# Interface edits in a minibinder against a hemerythrin-like protein

The starting design was an 85-residue minibinder that rested its second and third helices against a hemerythrin-like domain-containing protein from Myxococcota. All structures and binding outcomes below were computed, and none was measured experimentally.

Target sequence: MGLRAKFSEAHRRLEGVLDRLRRDEQQGSALASSFAMLDRSLRELFDEEEAYLLPRLRRTDPSEAAVLAGQHQALRARLAALRALVTAPIEGSPRGLLVADLMGELAAELRLHRERKEGFLYPWAEQHLGRYLTDSLTPPPPPEDAAPSLTRAAE

Starting design: SLEDLGERLEELFDELEEFKEELEEGSEDSIYVDMYLAIIRYAMEKYETADKSDPKERARILQYIEFVHAMLKQTQRRQRRRRRR

On binder helix 2, Tyr32 lay against target Pro89, Met35 against Ala84 and Thr87, Ala38 against Ala80, Ile39 against Ala84 and Leu85, and Tyr42 against Arg78 and Leu102. Binder Glu45 and Lys46 formed salt bridges with target Arg78 and Asp101, respectively.

On helix 3, Arg60 also paired with target Asp101, while Tyr64 hydrogen-bonded to it and covered Leu98. Binder Phe67 sat among target Leu85, Ala88, Arg95 and Leu98, and binder Met71 and Gln74 met the target's Ala88–Ile90 loop.

## Round 1

E45Q + Y64R + A70F + Q74M was predicted to bind much more weakly than the starting design. No reliable pose emerged, so new contacts were unknown. Giving up the salt bridge to target Arg78, the ring on Leu98 and the hydrogen bond to the Pro89 backbone may all have contributed.

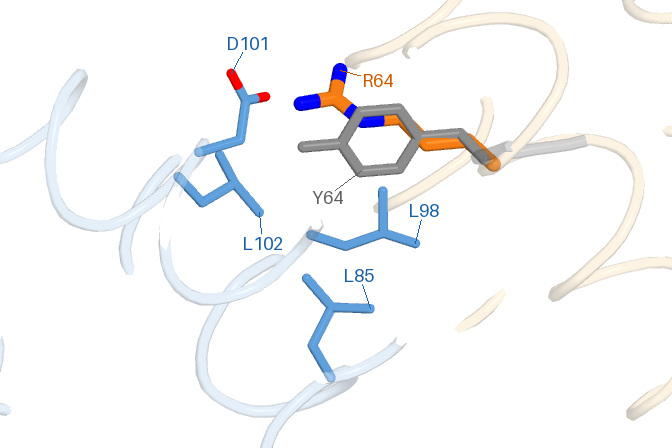
Y64R overlaid on the earlier pose, with the old side chain gray, the new one orange and target Leu85, Leu98, Asp101 and Leu102 blue. Here and below, any dashes link polar atoms that lie close in one sampled model; the text counts only contacts that most of the models share.

## Round 2

A38V + R60E was predicted to be strongly deleterious, and the binder could not be placed with confidence. Glu60 may have repelled target Asp101, the arginine's former partner, and the branched valine may have crowded target Ala80.

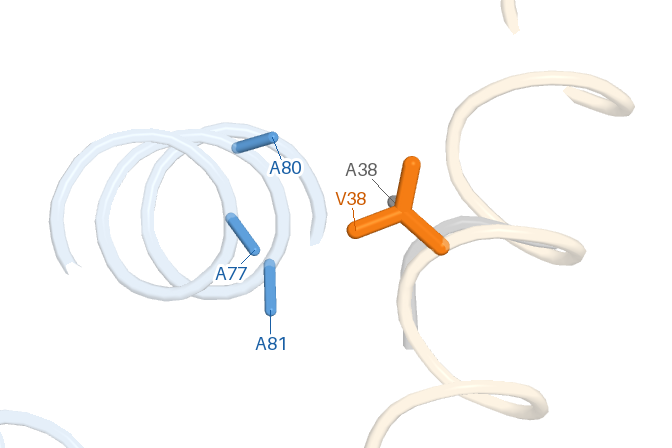
A38V overlaid on the earlier pose, beside target Ala77, Ala80 and Ala81.

## Round 3

With I39V + E45D + F67Y + Q74E, predicted affinity decreased sharply. The edits shortened the side chains facing target Ala84, Leu85 and Arg78, and added a hydroxyl and a negative charge near the target loop. Without a dependable pose, the cause remained unresolved.

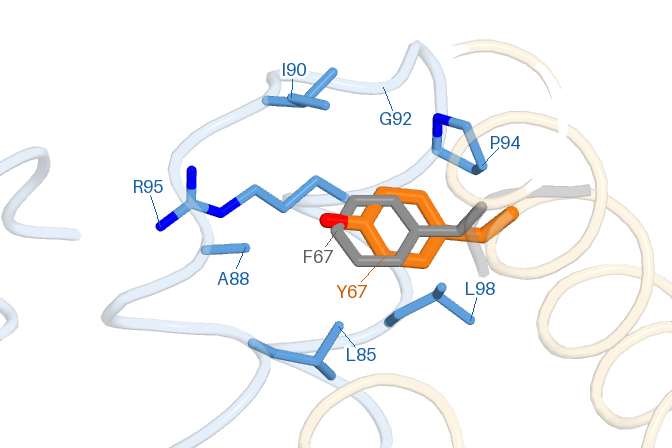
F67Y among target Leu85, Ala88, Ile90, Arg95 and Leu98.

## Round 4

Y32W + Y42G + F67L was predicted to bind much worse, with an uncertain placement. Glycine removed the ring that had covered target Arg78 and Leu102 and may have loosened helix 2. Its effect could not be separated from those of the larger Trp32 and smaller Leu67 on the binder.

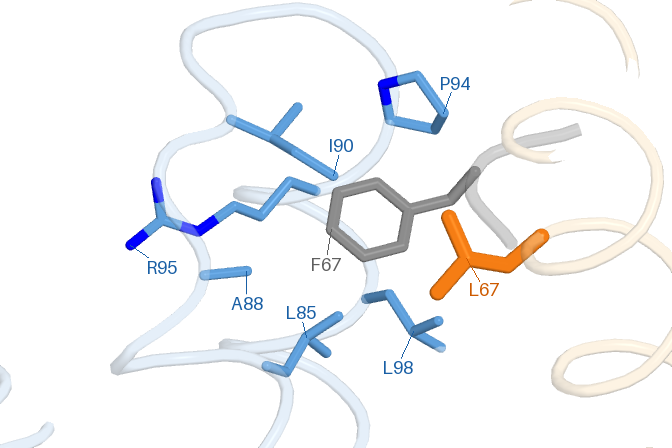
F67L among target Leu85, Ala88, Arg95 and Leu98.

## Round 5

Y42R + Y64F + Q74R greatly decreased predicted affinity and gave no trustworthy complex. Binder Arg42 may have been repelled by target Arg78, and Phe64 lacked the hydroxyl that had bonded to target Asp101. The starting design remained the running best.

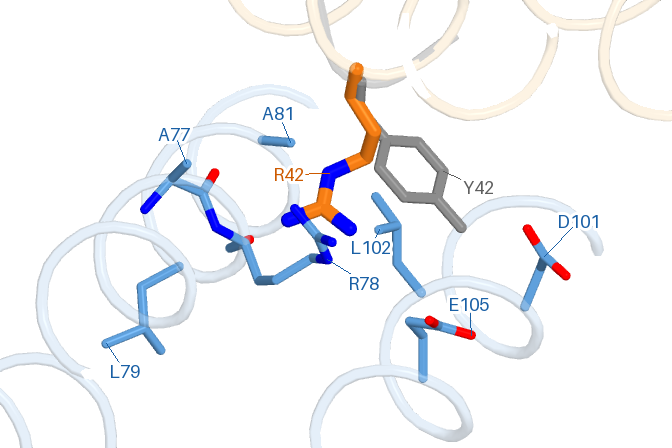
Y42R overlaid on the earlier pose, near target Arg78, Leu102 and Glu105.

## Round 6

Y42F + F67Y + M71L was predicted to bind more tightly and became the running best. Binder Phe42 kept target Arg78 and Leu102 and added Glu105. Tyr67 retained the phenylalanine's contacts while reaching target Ile90 and hydrogen-bonding to its backbone. Leu71 added target Pro89 to Ala88 and Ile90, and binder Gln74 now touched Ile90 too.

Loops often expose backbone polar groups beside nonpolar side chains, which could explain why tyrosine and leucine suited this site, although no edit was tested alone.

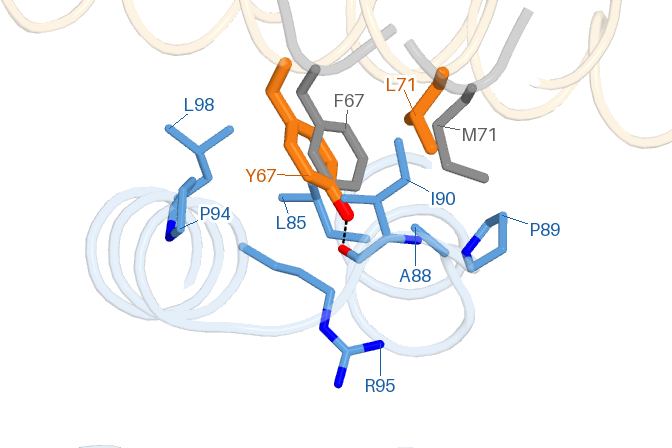
F67Y and M71L beside target Leu85, Ala88, Pro89, Ile90 and Leu98.

## Round 7

E45Y + R60Y + Y64M + Y67F was predicted to bind far more weakly than the new running best, and its pose was unreliable. The edits removed the groups that formed salt bridges with target Arg78, Asp101 and Glu105 and hydrogen bonds with Asp101 and Ile90. Together, these polar links may have held the helices in register.

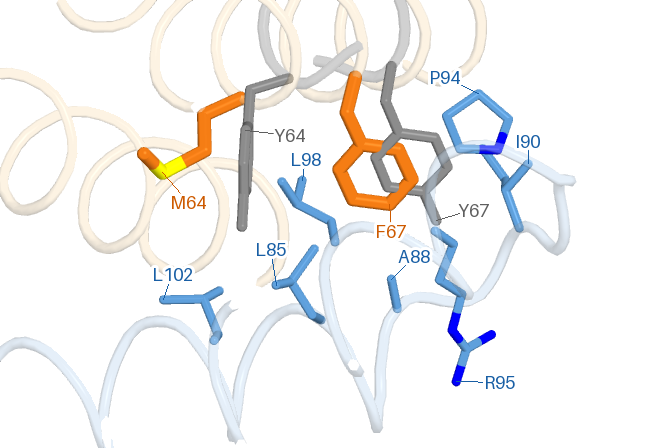
Y67F and Y64M near target Leu85, Ile90, Leu98 and Leu102.

## Round 8

K46Y + Y64W was predicted to be highly deleterious, leaving no credible pose. Tyrosine could not reproduce the salt bridge from binder Lys46 to target Glu105, and tryptophan may have been too bulky where Tyr64 had met target Leu98 and Asp101.

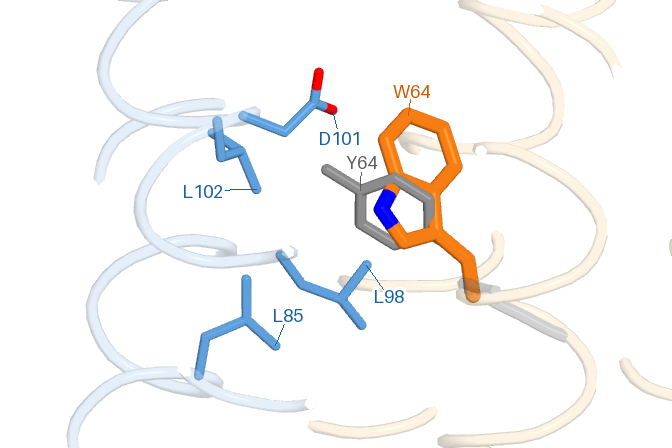
Y64W overlaid on the earlier pose, near target Leu85, Leu98, Asp101 and Leu102.

## Round 9

With E45D + Q63L, predicted affinity increased, and both edits were carried forward. The shorter Asp45 preserved the salt bridge to target Arg78. Binder Gln63 had only grazed target Leu97 and Leu98, whereas Leu63 settled against both. This hydrophobic packing was a plausible source of the gain, though the two edits were not separated.

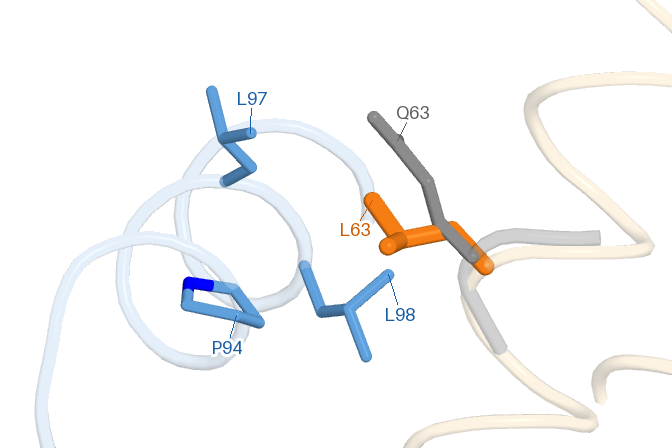
Q63L beside target Pro94, Leu97 and Leu98.

## Round 10

K46E + R60Q + L71M + Q74E was predicted to bind much worse and could not be positioned reliably. Binder Lys46 had paired with target Glu105, and Arg60 with Asp101 and Glu105. Removing both positive charges and introducing an acid probably made the binder a poor match for this acidic patch, though the two loop-facing edits may also have mattered.

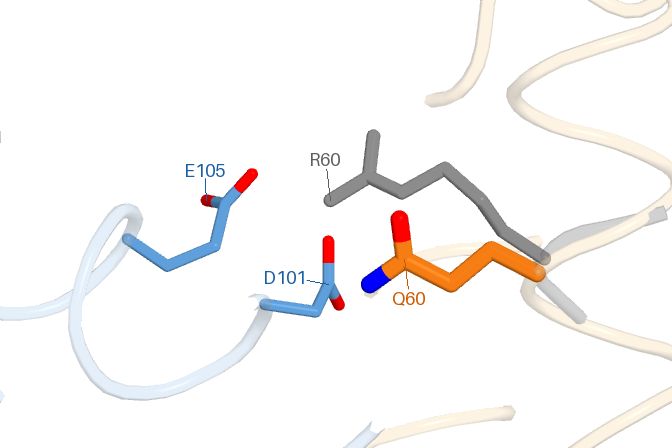
R60Q overlaid on the earlier pose, near target Asp101 and Glu105.

## Round 11

A38S + F42L + D45Q + Y67R caused a large decrease in predicted affinity. The pose was too uncertain to read. Likely costs included losing the charge opposite target Arg78 and replacing the binder's Tyr67 ring with a cation in a largely nonpolar site bordered by target Arg95.

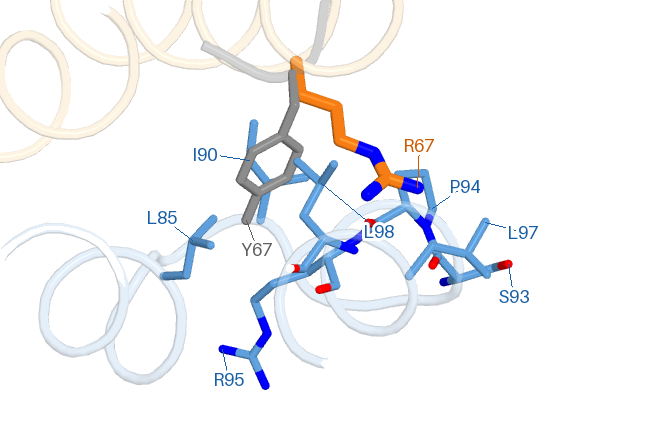
Y67R overlaid on the earlier pose, among target Leu85, Ile90, Arg95 and Leu98.

## Round 12

D29N + T49R + K73R + Q74Y was predicted to bind better and became the running best. Binder Tyr74 covered target Pro89 and Ile90, where glutamine had touched only Ile90; aromatic rings often stack well on proline. Thr49 had made no stable contact, but Arg49 formed a salt bridge with target Glu105, despite lying near the like-charged Arg78. Binder positions 29 and 73 had no persistent contact before or after.

Elsewhere on the binder, Tyr32 gained contact with target Pro89, Phe42 reached Ala81 and Lys46 paired with Asp101, while Arg60 lost its bridge to Glu105. No single edit could be credited.

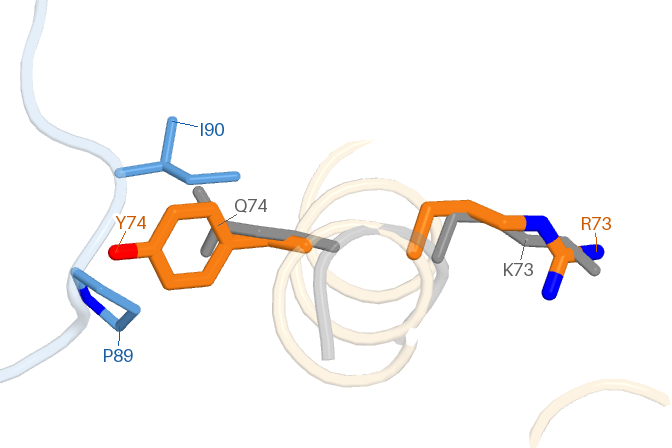
Q74Y and K73R with target Pro89 and Ile90.

## Round 13

F42Y + R49T + R60L was predicted to be roughly neutral and was not kept. Binder Tyr42 lost target Ala81 but hydrogen-bonded to Asp101, Thr49 gave up both the Glu105 bridge and the proximity to Arg78, and Leu60 still touched Asp101. Binder Tyr64 gained a hydrogen bond to the Leu98 backbone, while Tyr32 lost Pro89, Tyr74 lost Ile90 and Lys46 lost its Glu105 bridge. Gains and losses may have cancelled.

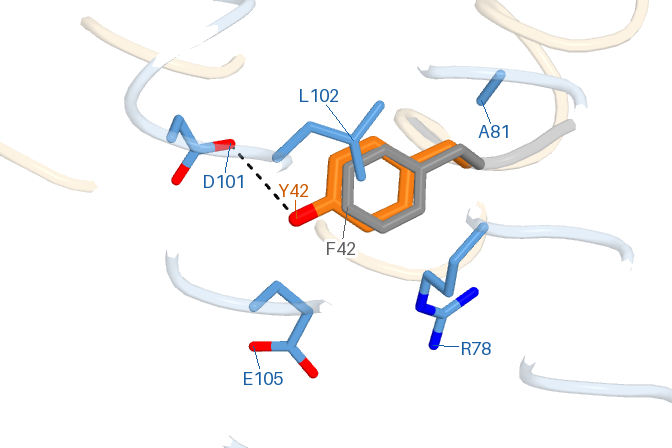
F42Y among target Arg78, Ala81, Asp101, Leu102 and Glu105.

## Round 14

Y32L + L71Y was predicted to bind much more weakly. Binder Leu32 still touched target Pro89. Tyr71 hydrogen-bonded to the target's Ile90 backbone but lost Pro89, and binder Tyr67 no longer packed against Ile90. The larger ring may have disturbed the fit around the loop, although these modest shifts did not fully explain so large a drop.

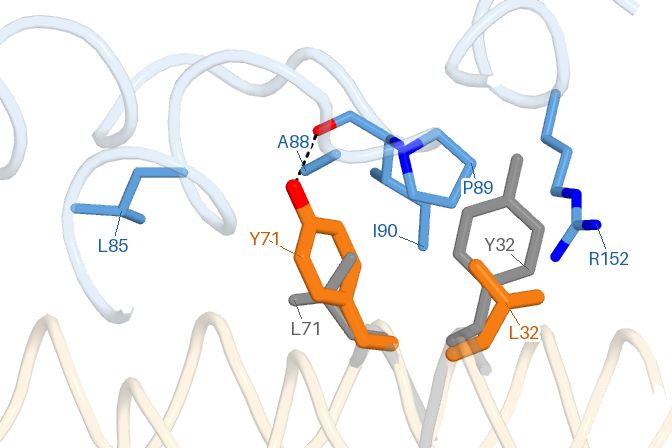
L71Y and Y32L near target Ala88, Pro89 and Ile90.

## Round 15

F42Q + Y64V + Y67Q + L71I was predicted to be severely deleterious, with no well-defined pose. The binder lost the aromatic rings that had covered target Leu85, Leu98 and Leu102, probably dismantling much of the interface's hydrophobic core.

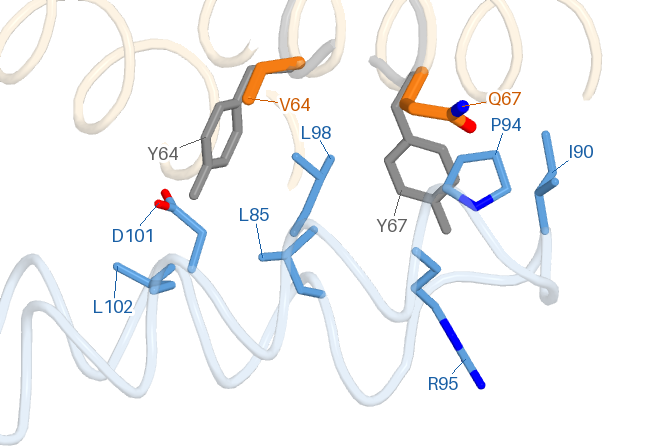
Y67Q and Y64V overlaid on the earlier pose, near target Leu85, Ile90, Leu98 and Asp101.

## Round 16

With Y67P + L71I, predicted affinity decreased steeply, and the placement was again doubtful. Proline could supply neither the tyrosine's broad packing nor its hydrogen bond to target Ile90, and may have kinked helix 3. The β-branched isoleucine may also have fitted the target loop less well than leucine.

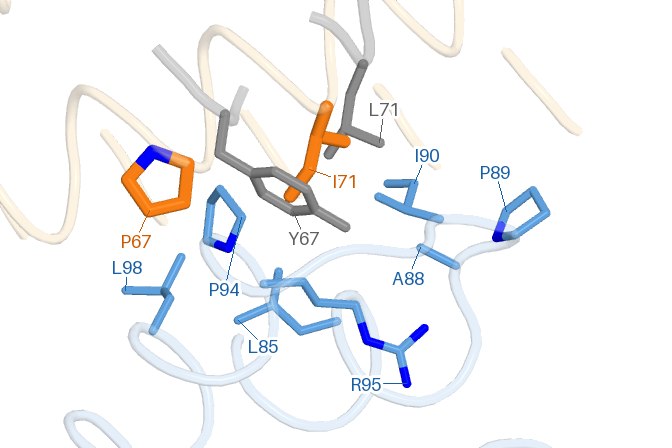
Y67P and L71I beside target Leu85, Ala88, Pro89 and Ile90.

## Round 17

Y32F + I39F + R60F + Y67M was predicted to bind far worse and yielded no convincing complex. Binder Met67 lacked the ring and hydroxyl that had engaged the target loop, and Phe39 may have been too large for the space against target Ala84 and Leu85.

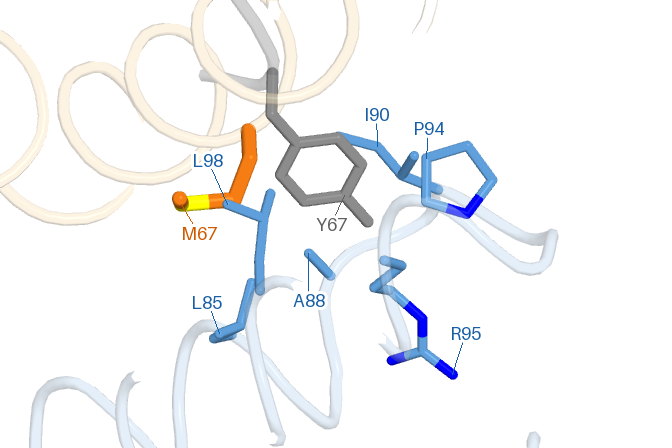
Y67M among target Leu85, Ala88, Ile90, Arg95 and Leu98.

## Final design

The overall best came from round 12 and was predicted to bind much more tightly than the start. It carried D29N + Y42F + E45D + T49R + Q63L + F67Y + M71L + K73R + Q74Y, and its interface was modelled with confidence.

Final sequence: SLEDLGERLEELFDELEEFKEELEEGSENSIYVDMYLAIIRFAMDKYERADKSDPKERARILLYIEYVHALLRYTQRRQRRRRRR

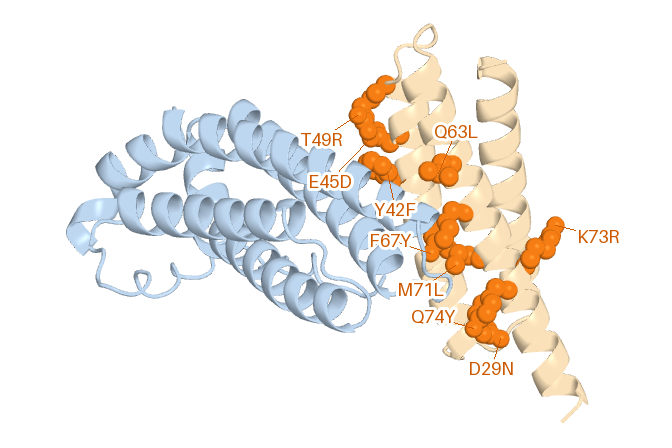
The final complex, with the target pale blue, the binder pale orange and side chains that differ from the start as orange spheres.

## What this target wants from a binder

The predictions favored a nonpolar core over target Leu85, Leu97, Leu98 and Leu102, built from binder Ile39, Phe or Tyr at 42, Leu63, Tyr64 and Tyr67. The hydroxyls at 64 and 67 bonded to target Asp101 and the Ile90 backbone, and binder Leu71 and Tyr74 covered the target loop. Complementary charges bordered this core: an acid at binder position 45 for target Arg78, and bases at 46 and 49 for the Asp101/Glu105 patch. Binder Arg49 and Arg60 appeared replaceable in one combination.

The predictions disfavored designs with acids at binder positions 46 or 60, non-aromatic residues at 42 or 67, any tested replacement of Tyr64, or tyrosine or isoleucine at 71. Because every round combined edits, these preferences were inferred from groups of changes and are less certain for any one position.